Researcher: The target is an IS1 family transposase from Mesorhizobium sp., possibly just one domain of it.

Target sequence: MTIPLDLSDADLTFACPYCAHPLVKRGSWFKVVSRYRCEKCQSEVRIGYPDKLKLFDHYKRQNGQRPR

Starting minibinder sequence: SRKERRKLLLRLLKVIKIIYRKLENGDDEGISKKTIKEFVNLTNEFVLMHFGDKKKFTDEDWYSYNRMERMHYLSDVMSVVKRELQ

A model of the two together, with the target as the first chain:
């Protein structure tokens, strides 16, 4: 019996679209947060809904692709 | 405090459910600007209290979402809030 994978507790990495500096946060943070300031380039970054879908789909495929 | 945290979470859940019900019923225009502002404010209070971050969601973000994205976002926020209430 496979335990459901919940990305809320996983550390996800989002790259700043301006300088590629990585932002590592819990999935629960990305579920609620829609903007942040990049610590490297100081840009205000909006995490649009398409960006959220792309991020979660990426990690969902990794977690959901279990051979067996 | 725990009491203030729980009060915030319950208020946020109530507002989420009100908005979600209207979207489910196709009554998008029945959601007042006042209700949206309250949702945005409560969500940012939650983000500050829970994550220590300030002003991470705005009404501009909300209005940029289409109907399905709004329902999906509300579900995501609700799941995080419900988990914290347990």
């Amino acid at each position: 019996m496979t335990i459901p994978l919940d990305l809320s507790d996983a550390d996800l990495t989002f790259a700043c679209p301006y300088c590629a500096h990585p932002l590592v946060k819990r999935g629960s943070w990305f579920k609620v947060v829609s903007r942040y300031r990049c610590e490297k380039c100081q840009s205000e970054v909006r995490i649009g809904y398409p960006d959220k879908l792309k991020l979660f789909d990426h990690y969902k495929r990794q977690n959901g692709q279990r051979p067996r | 405090s725990r009491k203030e945290r729980r009060k915030l979470l319950l208020r946020l859940l109530k507002v989420i459910k009100i908005i979600y019900r209207k979207l489910e019923n196709g009554d998008d225009e029945g959601i007042s600007k006042k209700t949206i502002k309250e949702f945005v404010n409560l969500t940012n209070e939650f983000v500050l209290m829970h994550f220590g971050d300030k002003k991470k969601f705005t009404d501009e973000d909300w209005y940029s979402y289409n109907r399905m994205e709004r329902m999906h976002y509300l579900s995501d926020v609700m799941s995080v809030v419900k988990r914290e209430l347990q």

Modeller: All structures and binding changes here are computed predictions, unconfirmed by measurement.

Researcher: What does Thr43→Lys + Arg83→Tyr do to the starting binder?

Modeller: It is expected to reduce affinity greatly. Thr43, on binder helix 2, only grazes target Val32, while Arg83, on helix 4, forms a salt bridge with target Asp9. Tyrosine cannot supply that charge, and lysine brings a charge near a nonpolar side chain. Either could hurt, but the variant has no reliable bound structure to inspect.

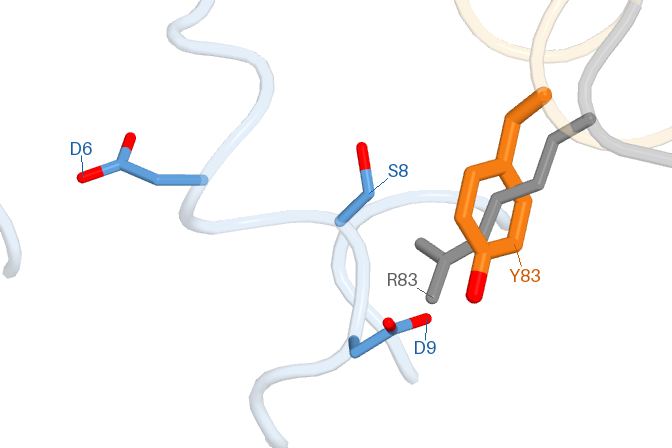
Arg83→Tyr beside target Asp6, Ser8 and Asp9, with the old side chain gray, the new one orange and target residues blue. The close-ups each come from a single predicted structure, whose polar contacts are dashed; the description keeps to bonds found in a majority of the models.

Researcher: How about Phe51→Leu + Lys56→Tyr?

Modeller: That design is predicted to bind far more weakly. On helix 2, Leu51 keeps phenylalanine's contacts with target Ser28 and Trp29 and adds Val32. In the binder's loop, Tyr56 retains the packing against target Val33 and the backbone hydrogen bonds to Ser34 and Arg35, and also lies against Arg35 and Tyr36. Binder Thr58 loses its hydrogen bond to target Arg35, but the contacts hardly explain so large a drop.

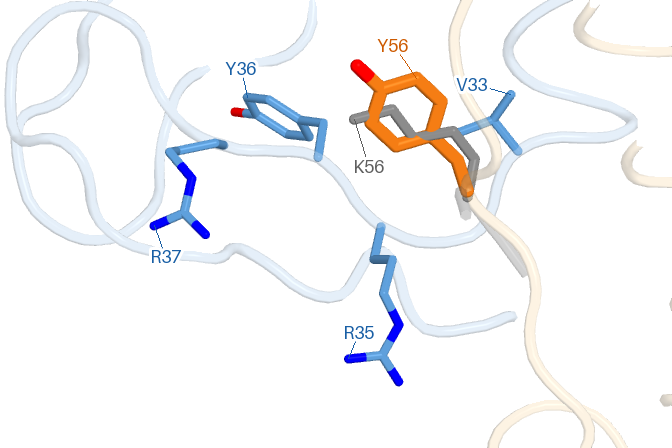
Lys56→Tyr with target Val33, Arg35, Tyr36 and Arg37.

Researcher: And Phe46→Ala + Asp61→Leu?

Modeller: The pair is predicted to be very harmful, leaving the binder's placement uncertain. Binder Phe46 normally covers target Val32 from helix 2. Asp61, on helix 3, rests against target Ser34 and pairs with the charges of Arg35 and Arg46. Alanine removes the ring and leucine the acid, so hydrophobic and electrostatic contacts probably both suffer.

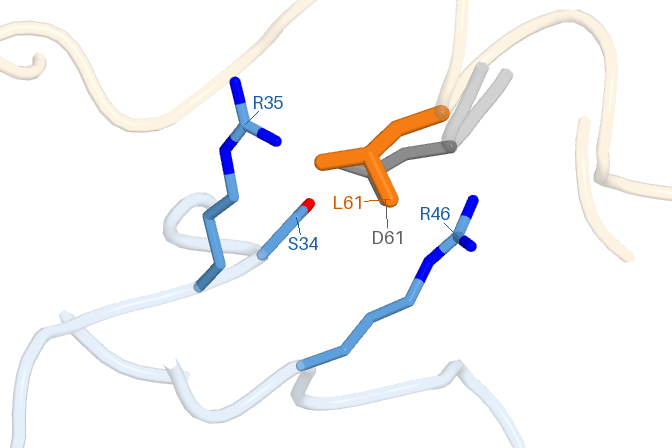
Asp61→Leu with target Ser34, Arg35 and Arg46.

Researcher: What happens with Phe51→Val + Asp61→Ile?

Modeller: It is predicted to bind much worse, and no dependable complex emerges. Valine may be too short to replace the ring against target Ser28 and Trp29, and isoleucine offers the target's arginines no countercharge. Both also branch close to the backbone, which helices tend to disfavor.

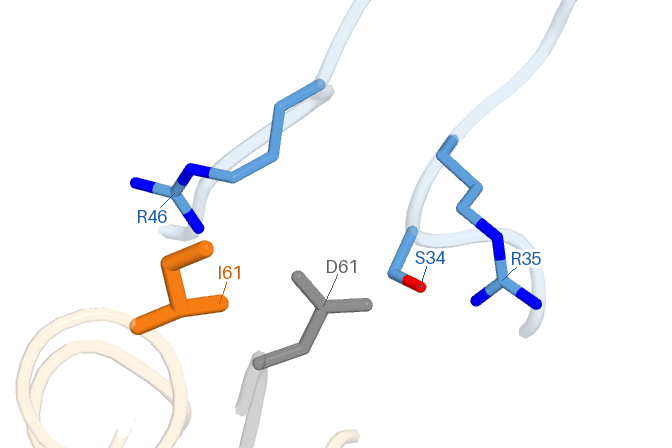
Asp61→Ile near target Ser34, Arg35 and Arg46.

Researcher: What about Val77→Ala + Arg83→Tyr, both on helix 4?

Modeller: These are expected to reduce affinity sharply. Val77 sits at the edge of contact with target Lys31 and Val32, and alanine would reach less far. Tyr83 again gives up the charge that pairs with target Asp9. That shared loss is a plausible cause, though it is not isolated and the new contacts are uncertain.

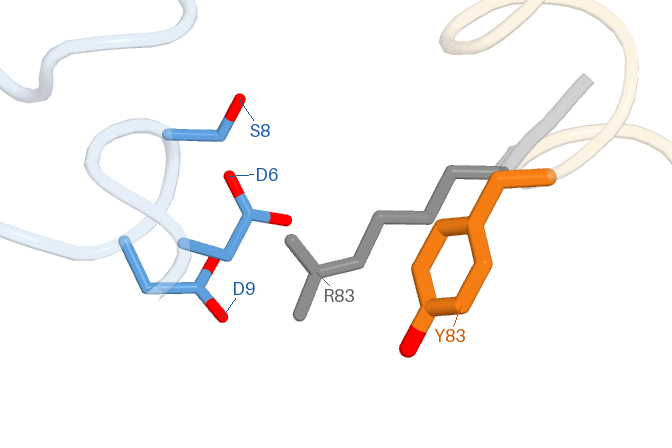
Arg83→Tyr overlaid on the earlier design's pose, with target Asp6, Ser8 and Asp9.

Researcher: How does Lys55→Glu + Val77→Leu fare?

Modeller: It is predicted to be harmless but no improvement, so the starting sequence remains the working design. Loop residue Lys55 only brushes target Arg35, and glutamate makes no lasting contact, which may be why reversing the charge is tolerated. The longer Leu77 settles against target Val32 as binder Val47 loses contact with it, and binder Phe57 gains contact with target Ser34.

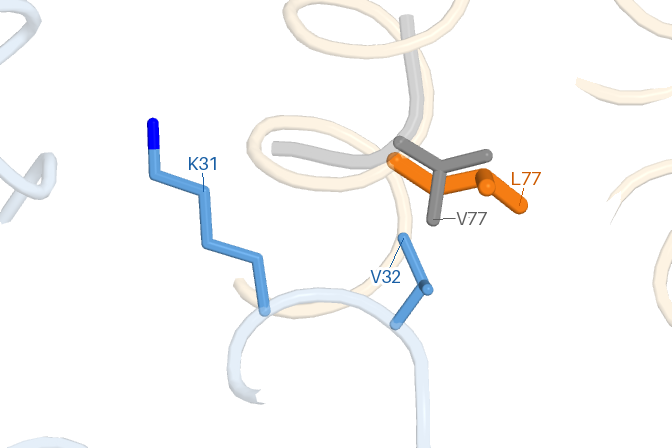
Val77→Leu beside target Lys31 and Val32.

Researcher: And Phe51→Met + Glu69→Lys?

Modeller: This design is predicted to bind far more weakly, with no trustworthy arrangement on the target. Methionine is hydrophobic but lacks the flat face that Phe51 presents to target Ser28 and Trp29. Glu69, on helix 4, lies against target Tyr49, and lysine there would add positive charge facing an already basic surface.

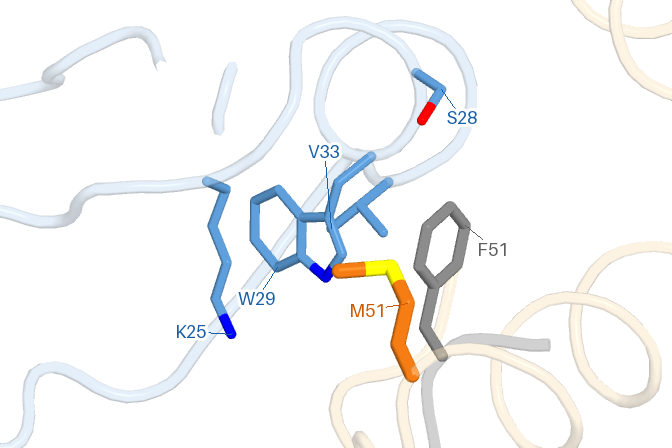
Phe51→Met overlaid on the earlier design's pose, with target Lys25, Ser28, Trp29 and Val33.

Researcher: What comes of Phe51→Glu + Phe57→Trp?

Modeller: The combination is predicted to be strongly harmful. Glutamate puts a charge where a nonpolar ring meets target Trp29. Loop residue Phe57 skims target Val32, Ser34 and Arg35, and a larger ring might crowd them. Both explanations are inferences, since the variant cannot be placed reliably.

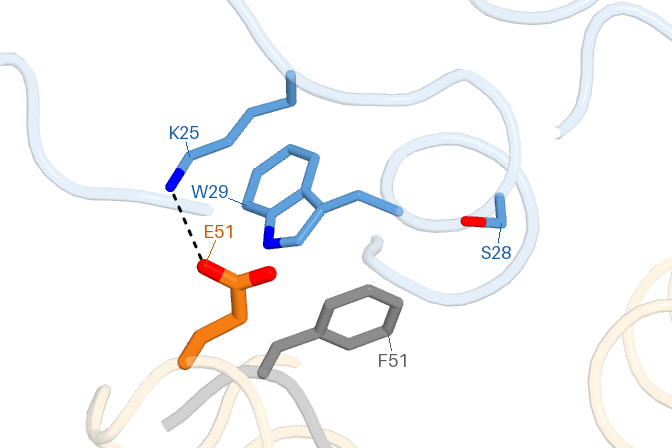
Phe51→Glu with target Lys25, Ser28 and Trp29.

Researcher: What about His72→Asn + Tyr73→Phe?

Modeller: It is predicted to bind much worse, and its bound geometry is unresolved. On helix 4, His72 leans on target Tyr49, while Tyr73 contacts target Val32 and hydrogen bonds to its backbone. Phenylalanine keeps the ring but lacks the hydroxyl, possibly leaving that backbone group without a partner.

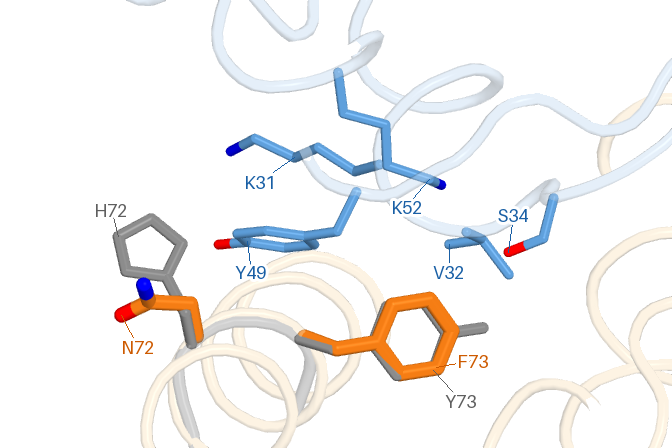
His72→Asn + Tyr73→Phe overlaid on the earlier design's pose, with target Lys31, Val32, Ser34, Tyr49 and Lys52.

Researcher: And if the pairing is Lys56→Gln + His72→Asn?

Modeller: That is predicted to bind about as well as the working design, which stays unchanged. Gln56 preserves the contact with target Val33 and the backbone bonds to Ser34 and Arg35. Asn72 still meets target Tyr49, and also touches Met1 and hydrogen bonds to its backbone. Since Asn72 is tolerated here, the Tyr73 hydroxyl looks the likelier loss in the previous design.

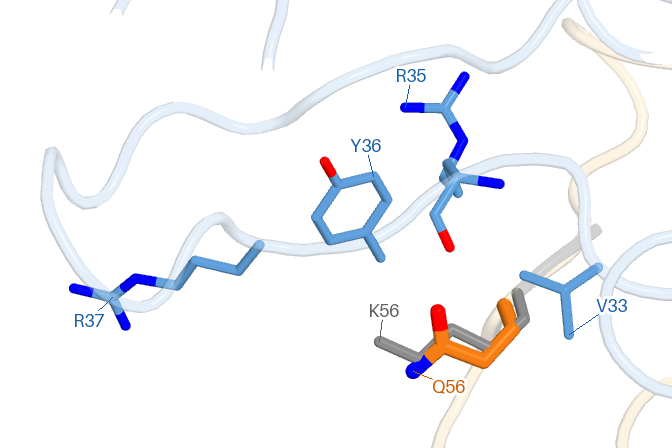
Lys56→Gln with target Val33, Arg35, Tyr36 and Arg37.

Researcher: How does Asp61→Thr + Val80→Gln turn out?

Modeller: It is expected to reduce affinity greatly, with no convincing complex. Threonine is polar but cannot replace Asp61's salt bridges. Val80, on helix 4, nestles among target Ser28, Lys31 and Val32, where a longer, polar glutamine may fit poorly.

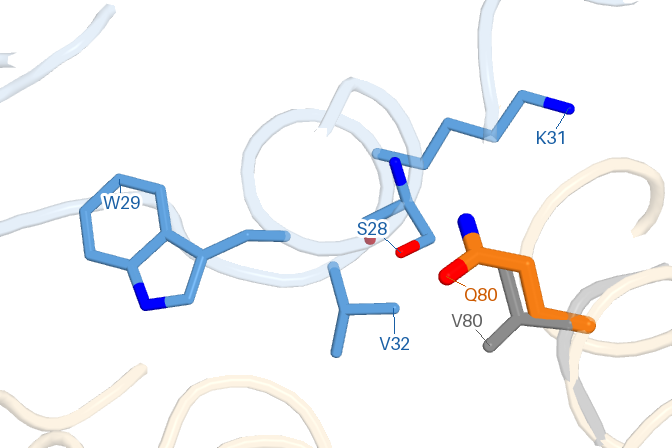
Val80→Gln overlaid on the earlier design's pose, with target Ser28, Trp29, Lys31 and Val32.

Researcher: What does Val77→Met + Ser79→Phe do?

Modeller: It is predicted to be very harmful. Both helix 4 residues are only marginally in contact with target Lys31, as Val77 is with Val32, so lost contacts explain little. Added bulk may obstruct docking. The tolerance of Leu77 casts some suspicion on Phe79, but the variant's structure is too uncertain to tell.

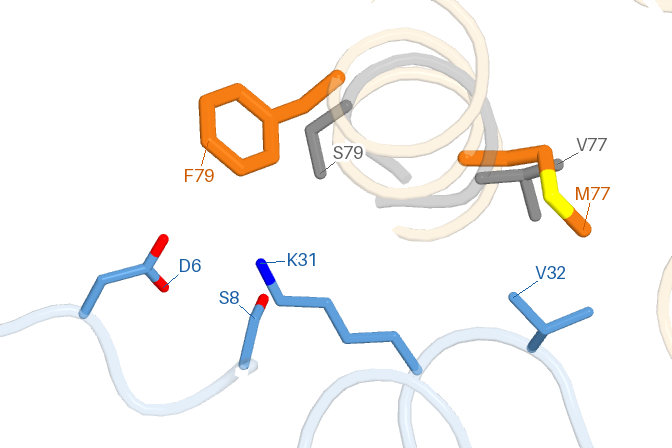
Val77→Met + Ser79→Phe overlaid on the earlier design's pose, with target Asp6, Ser8, Lys31 and Val32.

Researcher: And Phe46→Arg + Asp61→Leu?

Modeller: That design is predicted to bind far worse and finds no clear position on the target. Arginine replaces the hydrophobic cover over target Val32 with a charge, while leucine removes the partner of target Arg35 and Arg46. Each design lacking Asp61 fares badly, although always alongside another substitution.

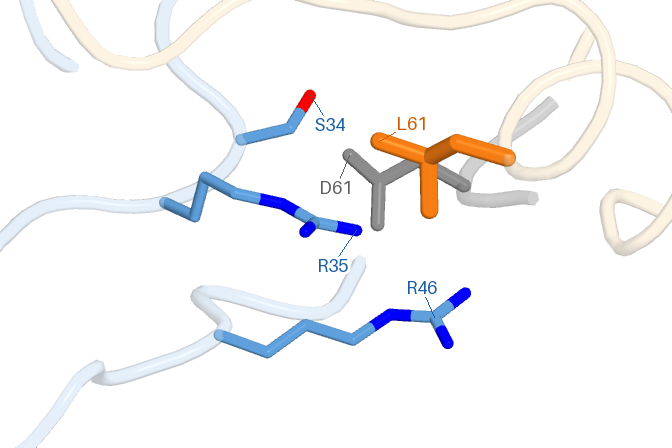
Asp61→Leu beside target Ser34, Arg35 and Arg46.

Researcher: What about Thr43→Val + Ser79→Asn?

Modeller: This pair is expected to enhance affinity, and both substitutions enter the working design. Val43 grazes target Val32 just as threonine does, Asn79 has no persistent contact in place of serine's faint one with target Lys31, and binder Val47 loses its packing against Val32. These contacts do not explain the gain. Swapping threonine's hydroxyl for a methyl may suit nonpolar surroundings, but neither substitution can be credited alone.

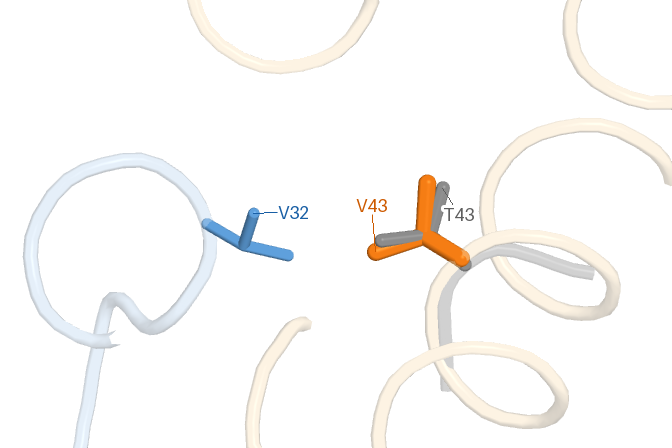
Thr43→Val next to target Val32.

Researcher: On that background, what does Lys56→Val + Tyr73→Leu do?

Modeller: It is predicted to bind more weakly. Val56 keeps lysine's packing and backbone bonds. Leu73, however, merely brushes target Lys31, giving up tyrosine's hydrogen bond to the Val32 backbone and its contacts with Val32 and Tyr49. That loss seems to outweigh gains elsewhere: binder Val47 and Phe57 meet target Val32 and Ser34 respectively, and binder Asp53 forms a salt bridge with target Lys25.

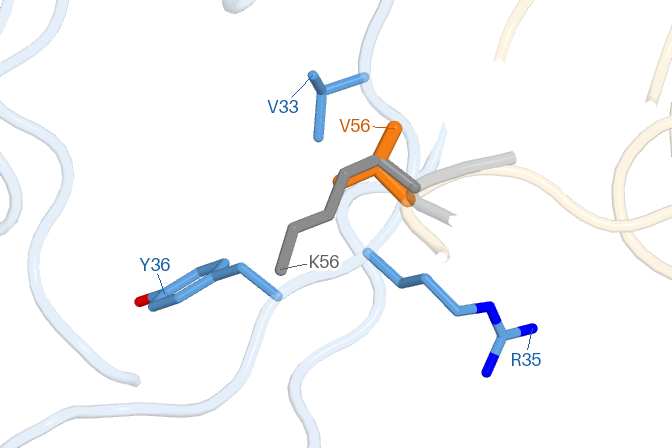
Lys56→Val with target Val33, Arg35 and Tyr36.

Researcher: How about Lys56→Tyr + Ser64→Trp?

Modeller: It is expected to reduce affinity sharply. Tyr56 keeps the backbone bonds and spreads across target Trp29, Val33, Arg35 and Tyr36, and the same new contacts of binder Asp53 and Phe57 appear. On helix 3, Ser64's hydrogen bond to target Arg46 gives way to tryptophan packing, which may be costly. Yet both designs with Tyr56 fare poorly despite its broader footprint, so more contact need not mean better predicted binding.

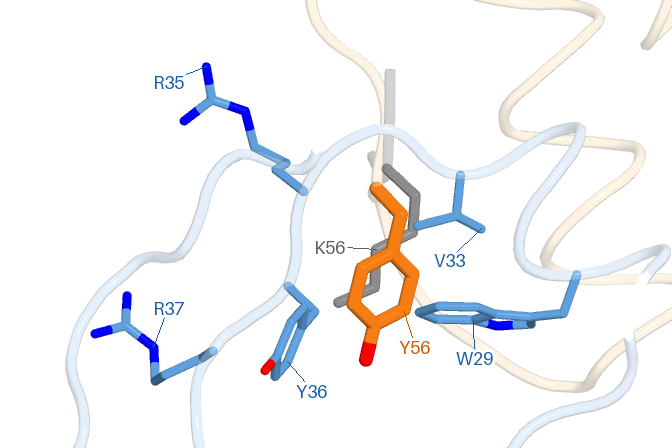
Lys56→Tyr with target Trp29, Val33, Arg35, Tyr36 and Arg37.

Researcher: And Tyr65→Glu + Glu69→Ser?

Modeller: This is predicted to bind much more tightly and becomes the working design. Loop residue Tyr65 hydrogen bonds to target Ser34 and lies against Tyr49. Glu65 gives up the Ser34 bond but keeps the Tyr49 contact, adding a salt bridge to target Arg46 and a hydrogen bond to the Tyr49 backbone. Ser69 still touches Tyr49, binder Asp76 now joins it there, and binder Phe57 meets target Ser34. Net charge is unchanged, so the benefit plausibly comes from moving a carboxylate to where it has partners, though the substitutions are not separated.

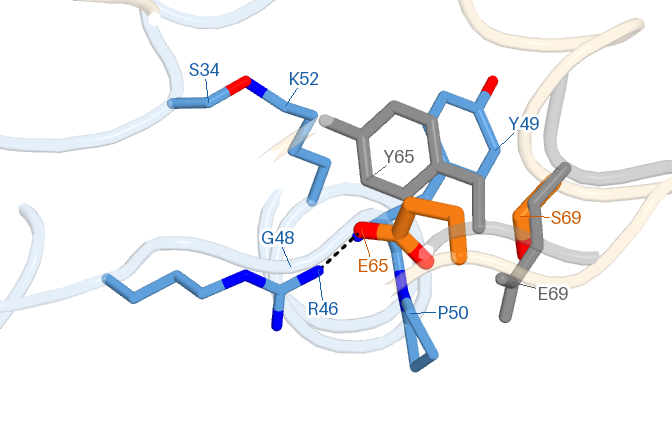
Tyr65→Glu + Glu69→Ser with target Ser34, Arg46, Gly48, Tyr49, Pro50 and Lys52.

Researcher: What happens with Lys56→Asp + Val80→Ala?

Modeller: It is predicted to bind far worse than the working design, without a credible bound arrangement. Aspartate lacks the nonpolar stretch that lysine can lay against target Val33, and alanine may leave a gap among target Ser28, Lys31 and Val32.

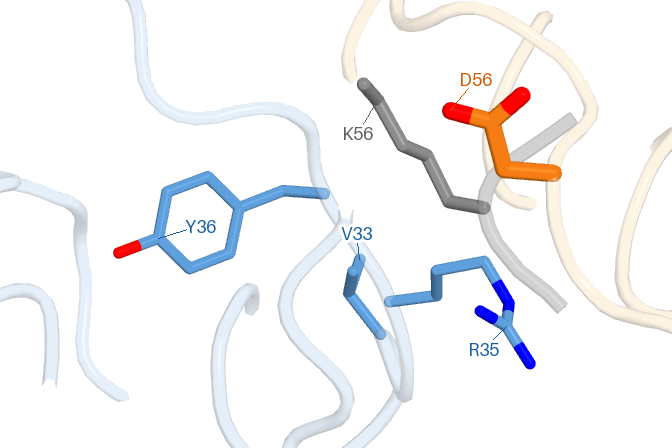
Lys56→Asp near target Val33, Arg35 and Tyr36.

Researcher: Which design is best overall?

Modeller: The one carrying Thr43→Val + Tyr65→Glu + Glu69→Ser + Ser79→Asn, which is predicted to bind far better than the start. Its interface is modelled with confidence, and in this complex binder Asn79 does hydrogen bond to target Lys31.

Its sequence is: SRKERRKLLLRLLKVIKIIYRKLENGDDEGISKKTIKEFVNLVNEFVLMHFGDKKKFTDEDWYSENRMSRMHYLSDVMNVVKRELQ

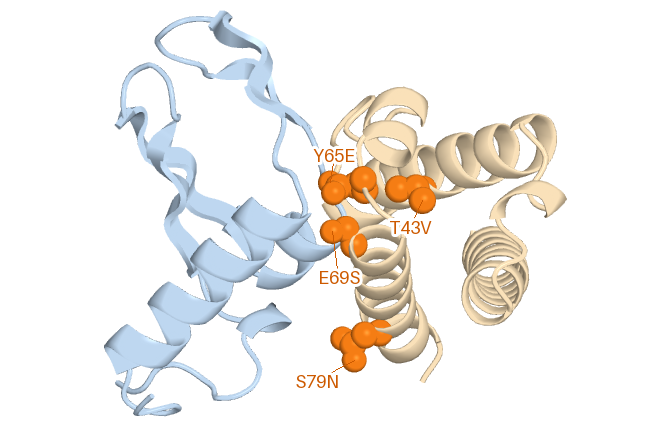
The whole final complex, with the target pale blue, the binder pale orange and side chains that differ from the start as orange spheres.

Researcher: So what does this target want from a binder?

Modeller: The predictions favor hydrophobic cover over target Ser28, Trp29 and Val32, supplied by the binder's aromatic Phe46 and Phe51 and compact Val80, with Tyr73 bonding to the Val32 backbone. Binder position 56 pairs its backbone with target Ser34 and Arg35, and lysine or glutamine suits it.

They also favor well-placed charges: binder Asp61 facing target Arg35 and Arg46, Glu65 facing Arg46 and the Tyr49 backbone with a small serine at binder position 69, and Arg83 facing target Asp6 and Asp9.

They disfavor removing those charges or rings, losing the Tyr73 hydroxyl, resizing Val80, placing tyrosine or aspartate at 56, and adding large aromatics at 57, 64 or 79. Because the substitutions all come in pairs, each preference for a single position remains an inference.